Side-chain replacements in an antibody Fv against a Mesorhizobium EthD domain protein

The site on this EthD domain-containing protein from Mesorhizobium posed a problem of mixed chemistry. Its largely helical surface set acidic and basic side chains among hydrophobic ones, so a binder had to cover nonpolar patches while accommodating charges. All structures and binding changes reported here were computed, and none was measured.

Target: MAKMLVIYKTPADPAAFDRHYFDIHLPLAKQLPGLRRYDVSKRPIVSLSPGEIPYIVATLYFDSLDAIRAAFASEIGKACAVDRRKYAPEDDDVMMLLFDSEAM

Starting Fv: VH: EVQLVESGGGVVQPGGSLRLSCVASGFTFSKHAMNWVRQAPGKGLEWVAFVLSINGTKYYAESVRGRFTISRDDSKNTVFLQMDSLRPEDTAIYYCAKEGKYYEDGSFSSYFDHWGQGTLVTVSS VL: QSALTQPASVSGSPGQSITISCTGTSSYSISFRYVSWYRQHPGEAPKAIIFDNSKRPSGISNRFSGSKFGNTASLTISGLQAEDEADYYCAALDFFARMLFGGGTKVTVL

Numbering is sequential along each chain. Binder residues are marked HC (heavy chain) or LC (light chain), and unmarked residues belong to the target.

In the first step, HC F108Y/LC F32L/LC R33L raised the predicted affinity, and this variant became the running best. HC Tyr108 settled against Ala73 and Ser74, whereas the phenylalanine had only grazed the target. LC Leu32 kept Leu65 but relinquished Ile68, Arg69 and Leu98, while LC Leu33 brushed Arg69. LC Phe95 now met Ile68 and Arg69, and LC Tyr34 hydrogen-bonded to Asp66. Less bulk at LC 32 may have made room for LC Phe95, although no replacement was isolated.

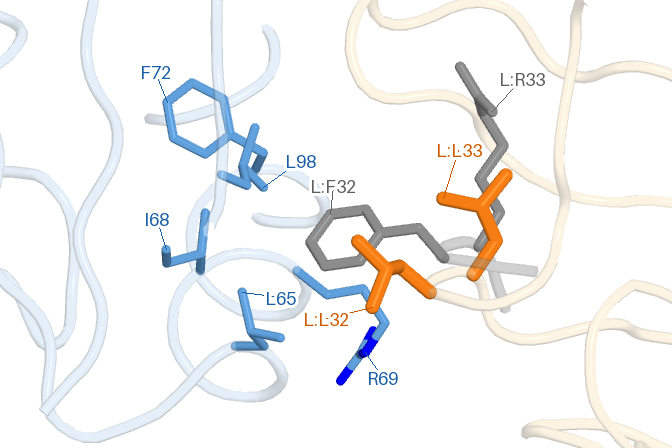
LC F32L/R33L near Leu65, Ile68 and Arg69, with old side chains gray, new ones orange and target residues blue. Each close-up shows one of several predicted models, with close polar atoms joined by dashes; the text counts only contacts that most of the models share.

The HC Y108K/LC Y34E/LC F95I variant was predicted to underperform the running best by far. HC Lys108 and LC Glu34 made only glancing contacts, and the Asp66 hydrogen bond disappeared. LC Ile95 met Met96 instead of the patch formed by Ile68, Arg69, Phe72 and Leu98, which the broad phenylalanine ring had covered.

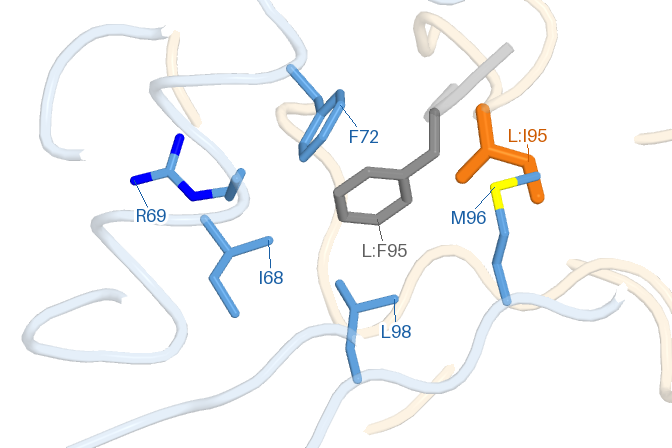
LC F95I with Ile68, Arg69, Phe72, Met96 and Leu98.

For HC L52K/LC L33V, computed binding was greatly weakened. No reliable complex was obtained. HC Leu52 had lain against Glu75, Lys78 and Ala79, so a positive charge beside Lys78 was a plausible cause.

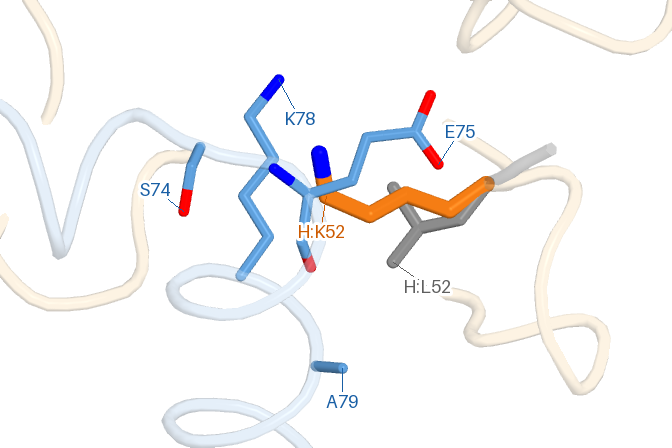
HC L52K overlaid on the earlier pose, near Glu75, Lys78 and Ala79.

HC S53R/LC Y34W/LC F96W was expected to weaken the complex. HC Arg53 exchanged serine's side-chain hydrogen bond to Glu75 for a salt bridge. LC Trp34 spread over Arg69, Ala70 and Ala73 but lost the Asp66 bond, and LC Trp96 loosened the contact with Met96. The new charge pair apparently did not offset the other changes.

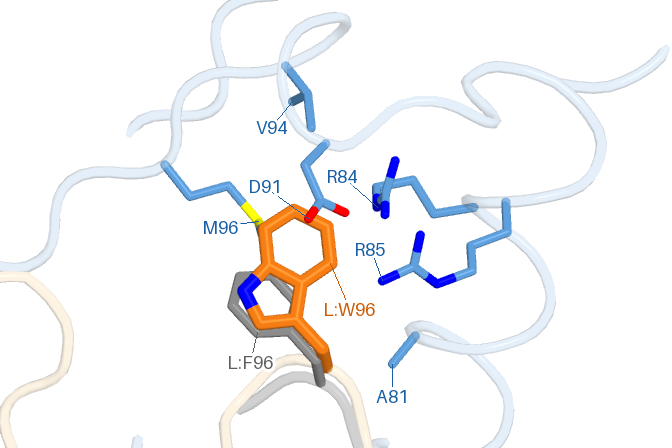
LC F96W near Ala81, Arg84, Arg85 and Met96.

The modelled interaction suffered with LC L32F/F95L. The restored LC Phe32 regained a backbone hydrogen bond to Arg69, but LC Leu95 held only Phe72 and Leu98, leaving Ile68 and Arg69. LC Tyr34 also lost Asp66. Leucine seemed too small to span the whole patch.

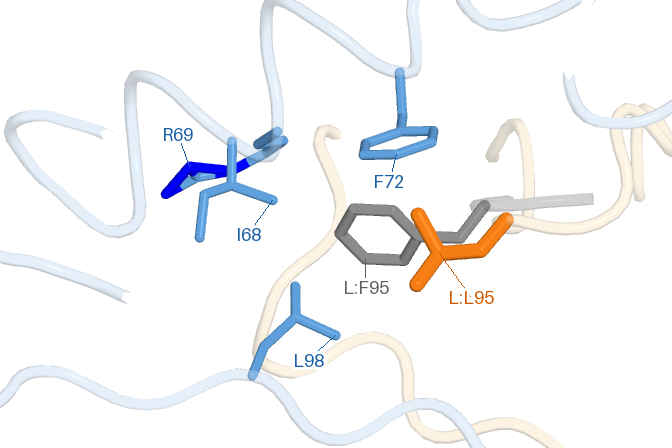
LC F95L with Ile68, Arg69, Phe72 and Leu98.

With HC L52R/T57V/S110R, predicted affinity fell sharply. The complex could not be placed with confidence. HC Thr57 had touched Val82 and HC Ser110 had skimmed Ala73, but the feature shared with the earlier lysine variant was a cation replacing HC Leu52.

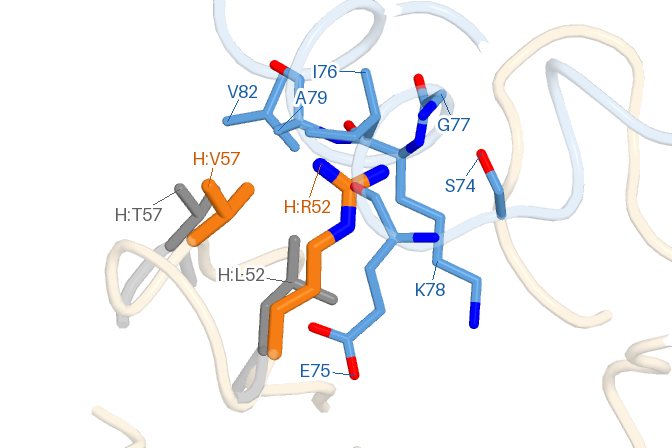
HC L52R/T57V overlaid on the earlier pose, near Glu75, Lys78 and Val82.

The HC S53D/LC L93V/LC A97L variant fell far short of the running best in predicted binding. HC Asp53 put a negative charge beside Glu75, and both its hydrogen bonds and that of HC Ile54 vanished, suggesting repulsion. The shorter LC Val93 no longer reached Ala73 or Lys78, although LC Leu97 extended from Lys78 to Ala81 and Val82.

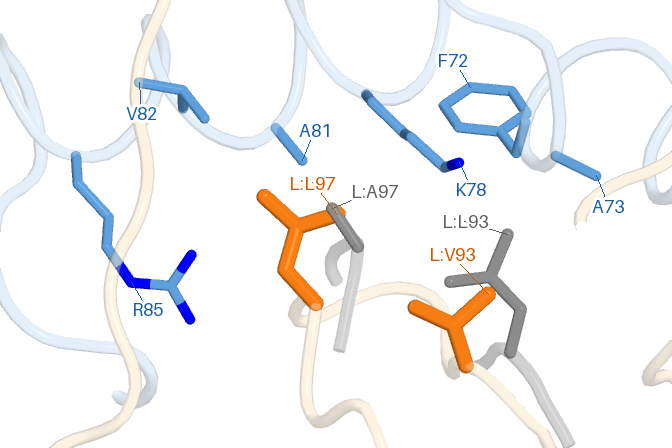
LC A97L/L93V near Ala73, Lys78, Ala81 and Val82.

For HC Y59M/LC Y34S/LC L93F, computed binding was essentially unchanged, and the running best was retained. HC Met59 still lay against Val82 and Arg85 but lacked tyrosine's hydrogen bond to the latter. LC Ser34 lost Asp66, and LC Phe93 kept Lys78 without Ala73. A new salt bridge from LC Asp52 to Arg69 may have compensated.

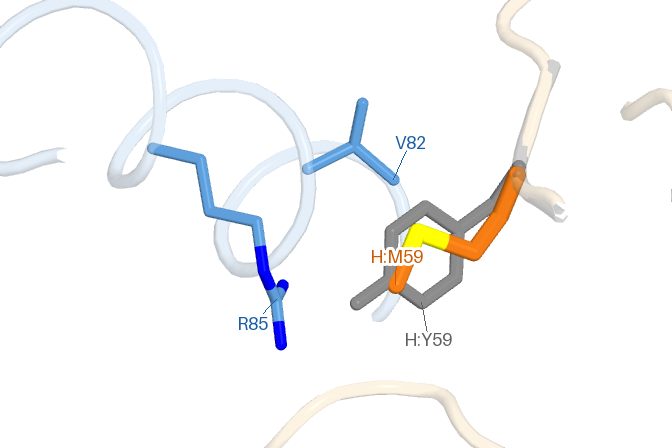
HC Y59M beside Val82 and Arg85.

HC N55G/LC F95I was expected to weaken the complex greatly. HC Asn55 had only brushed Ala79, and glycine made no lasting contact. LC Ile95 again left the patch around Phe72, while contacts with Leu65 and Asp66 also disappeared. Loss of the ring was the likelier cause.

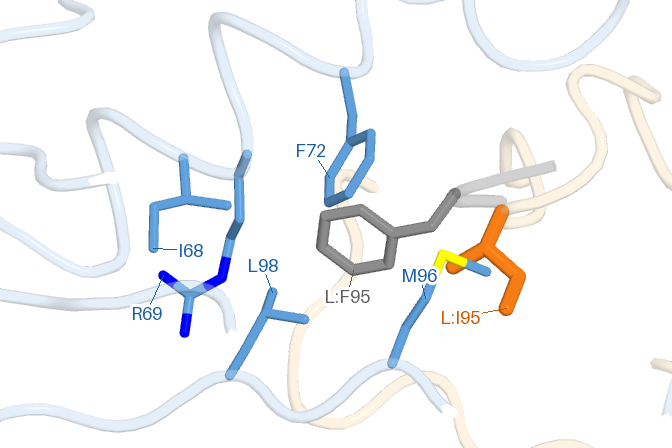
LC F95I near Ile68, Arg69, Phe72, Met96 and Leu98.

The modelled interaction suffered severely with HC A33H/L52H/Y108L. No dependable binding geometry emerged. Histidines replaced HC Ala33 and HC Leu52, both next to Glu75, while the ring against Ala73 and Ser74 was removed. Like lysine and arginine, histidine may have been too polar for HC 52.

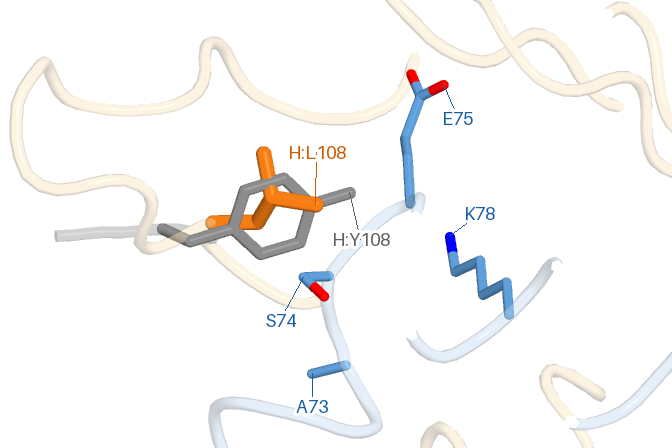
HC Y108L overlaid on the earlier pose, near Ala73 and Ser74.

With HC S53E/LC L32I/LC F95P, predicted affinity dropped steeply. HC Glu53 kept its backbone hydrogen bond to Glu75 but brought like charges together. LC Ile32 traded Leu65 for Arg69 and Leu98, and LC Pro95 abandoned the hydrophobic patch. Both repulsion and lost packing could have contributed.

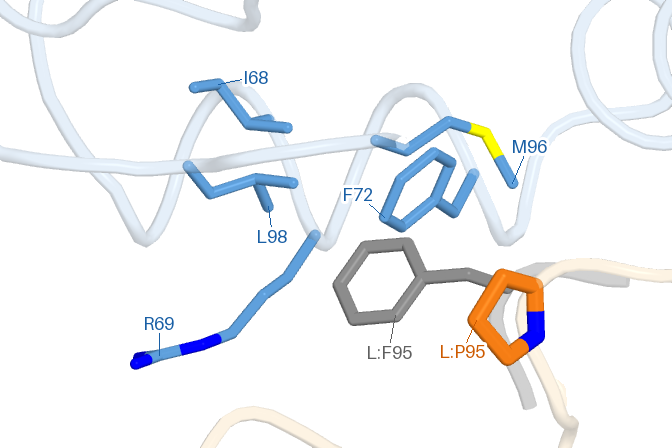
LC F95P with Ile68, Arg69, Phe72, Met96 and Leu98.

The LC F95R/A97T variant was predicted to underperform the running best. LC Arg95 left the patch for a salt bridge with Asp91, which also placed it near the positive Arg85. LC Thr97 touched Ala81 instead of Lys78. The charge pair appeared to be a poor substitute for aromatic packing.

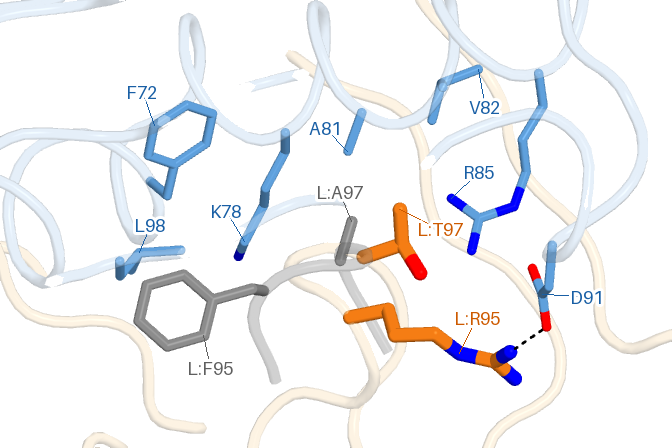
LC F95R/A97T near Phe72, Lys78, Ala81, Arg85 and Asp91.

For HC A33M/HC T57I/LC L32A, computed binding was weakened. HC Met33 kept its backbone bond and added packing against Glu75 and Lys78, and HC Ile57 retained Val82. However, LC Ala32 lost Leu65 and LC Phe95 slipped off Ile68 and Arg69, which may have outweighed the gains.

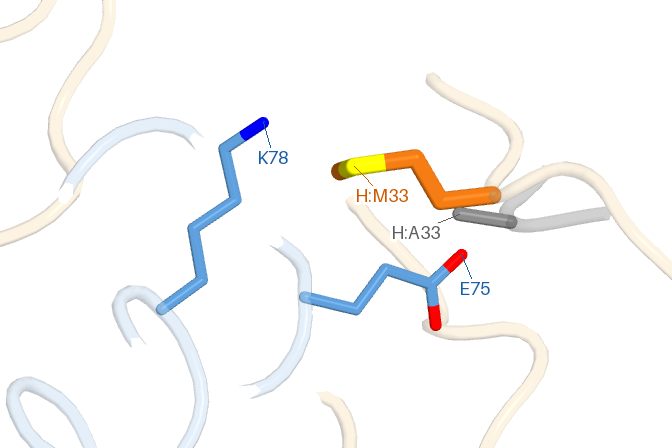
HC A33M beside Glu75 and Lys78.

HC F50Y/HC Y108V/LC L33W was expected to weaken the complex substantially. HC Tyr50 kept Lys78 but lost Val82, while HC Val108 preserved the contacts with Ala73 and Ser74. The bulky LC Trp33 lay against Arg69 and Phe72, possibly displacing LC Phe95, which lost Ile68 and Arg69.

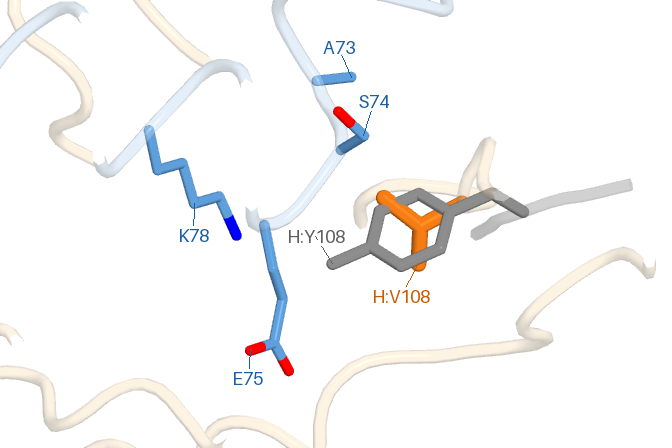
HC Y108V near Ala73 and Ser74.

The modelled interaction benefited from LC Y28H/Y34S, and this variant became the running best. Neither residue at LC 28 made lasting contact, and LC Ser34 stayed against Arg69 without the Asp66 hydrogen bond. These contacts did not explain the gain, but they showed that the bond was dispensable.

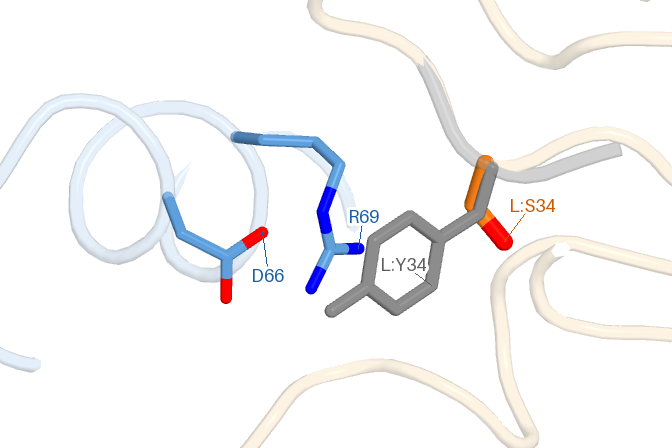
LC Y34S beside Asp66 and Arg69.

With HC E99Y/LC L33G, predicted affinity fell. HC Tyr99 touched Lys78 but could not reproduce the glutamate's salt bridge, while LC Gly33 grazed Arg69 much as leucine had. The missing charge pair was the more probable cause.

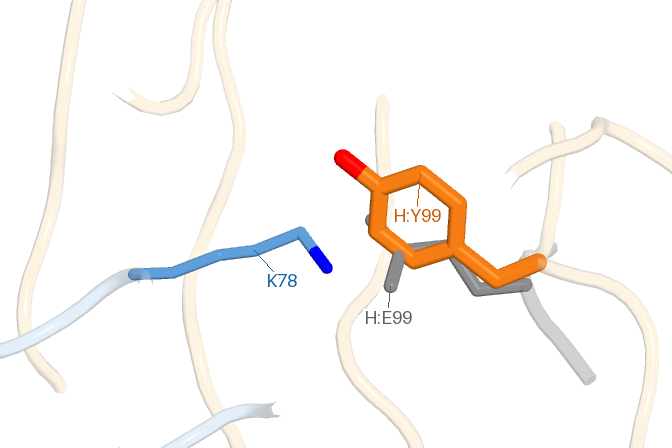
HC E99Y beside Lys78.

The best design overall carried HC F108Y and LC Y28H/F32L/R33L/Y34S. It was predicted to bind far better than the starting Fv, with a confidently modelled interface.

Final Fv: VH: EVQLVESGGGVVQPGGSLRLSCVASGFTFSKHAMNWVRQAPGKGLEWVAFVLSINGTKYYAESVRGRFTISRDDSKNTVFLQMDSLRPEDTAIYYCAKEGKYYEDGSYSSYFDHWGQGTLVTVSS VL: QSALTQPASVSGSPGQSITISCTGTSSHSISLLSVSWYRQHPGEAPKAIIFDNSKRPSGISNRFSGSKFGNTASLTISGLQAEDEADYYCAALDFFARMLFGGGTKVTVL

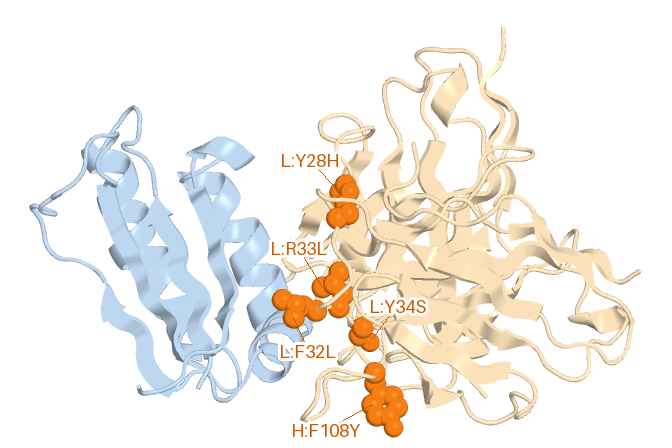
The final complex, with the target pale blue, the binder pale orange and side chains that differ from the start as orange spheres.

Although replacements were only tested in groups, the predictions favored a consistent arrangement. Glu75 was held by backbone hydrogen bonds from HC Ala33, Ser53 and Ile54 and by the small, neutral hydroxyl of HC Ser53. Lys78 was best served by an acid at HC 99, leucine at HC 52 and nonpolar packing from LC Leu93 and Ala97. HC Phe50, Thr57 and Tyr59 covered Val82, and HC Tyr102, Asp105 and Ser109 added hydrogen bonds in the stretch from Arg69 to Lys78.

On the other side of the interface, the predictions favored phenylalanine at LC 95 over Ile68, Arg69, Phe72 and Leu98, with leucine at LC 32 against Leu65 and a small serine accepted at LC 34. They disfavored acids at HC 53, basic or polar residues at HC 52, loss of the acid at HC 99, and changes that removed or displaced the ring of LC Phe95.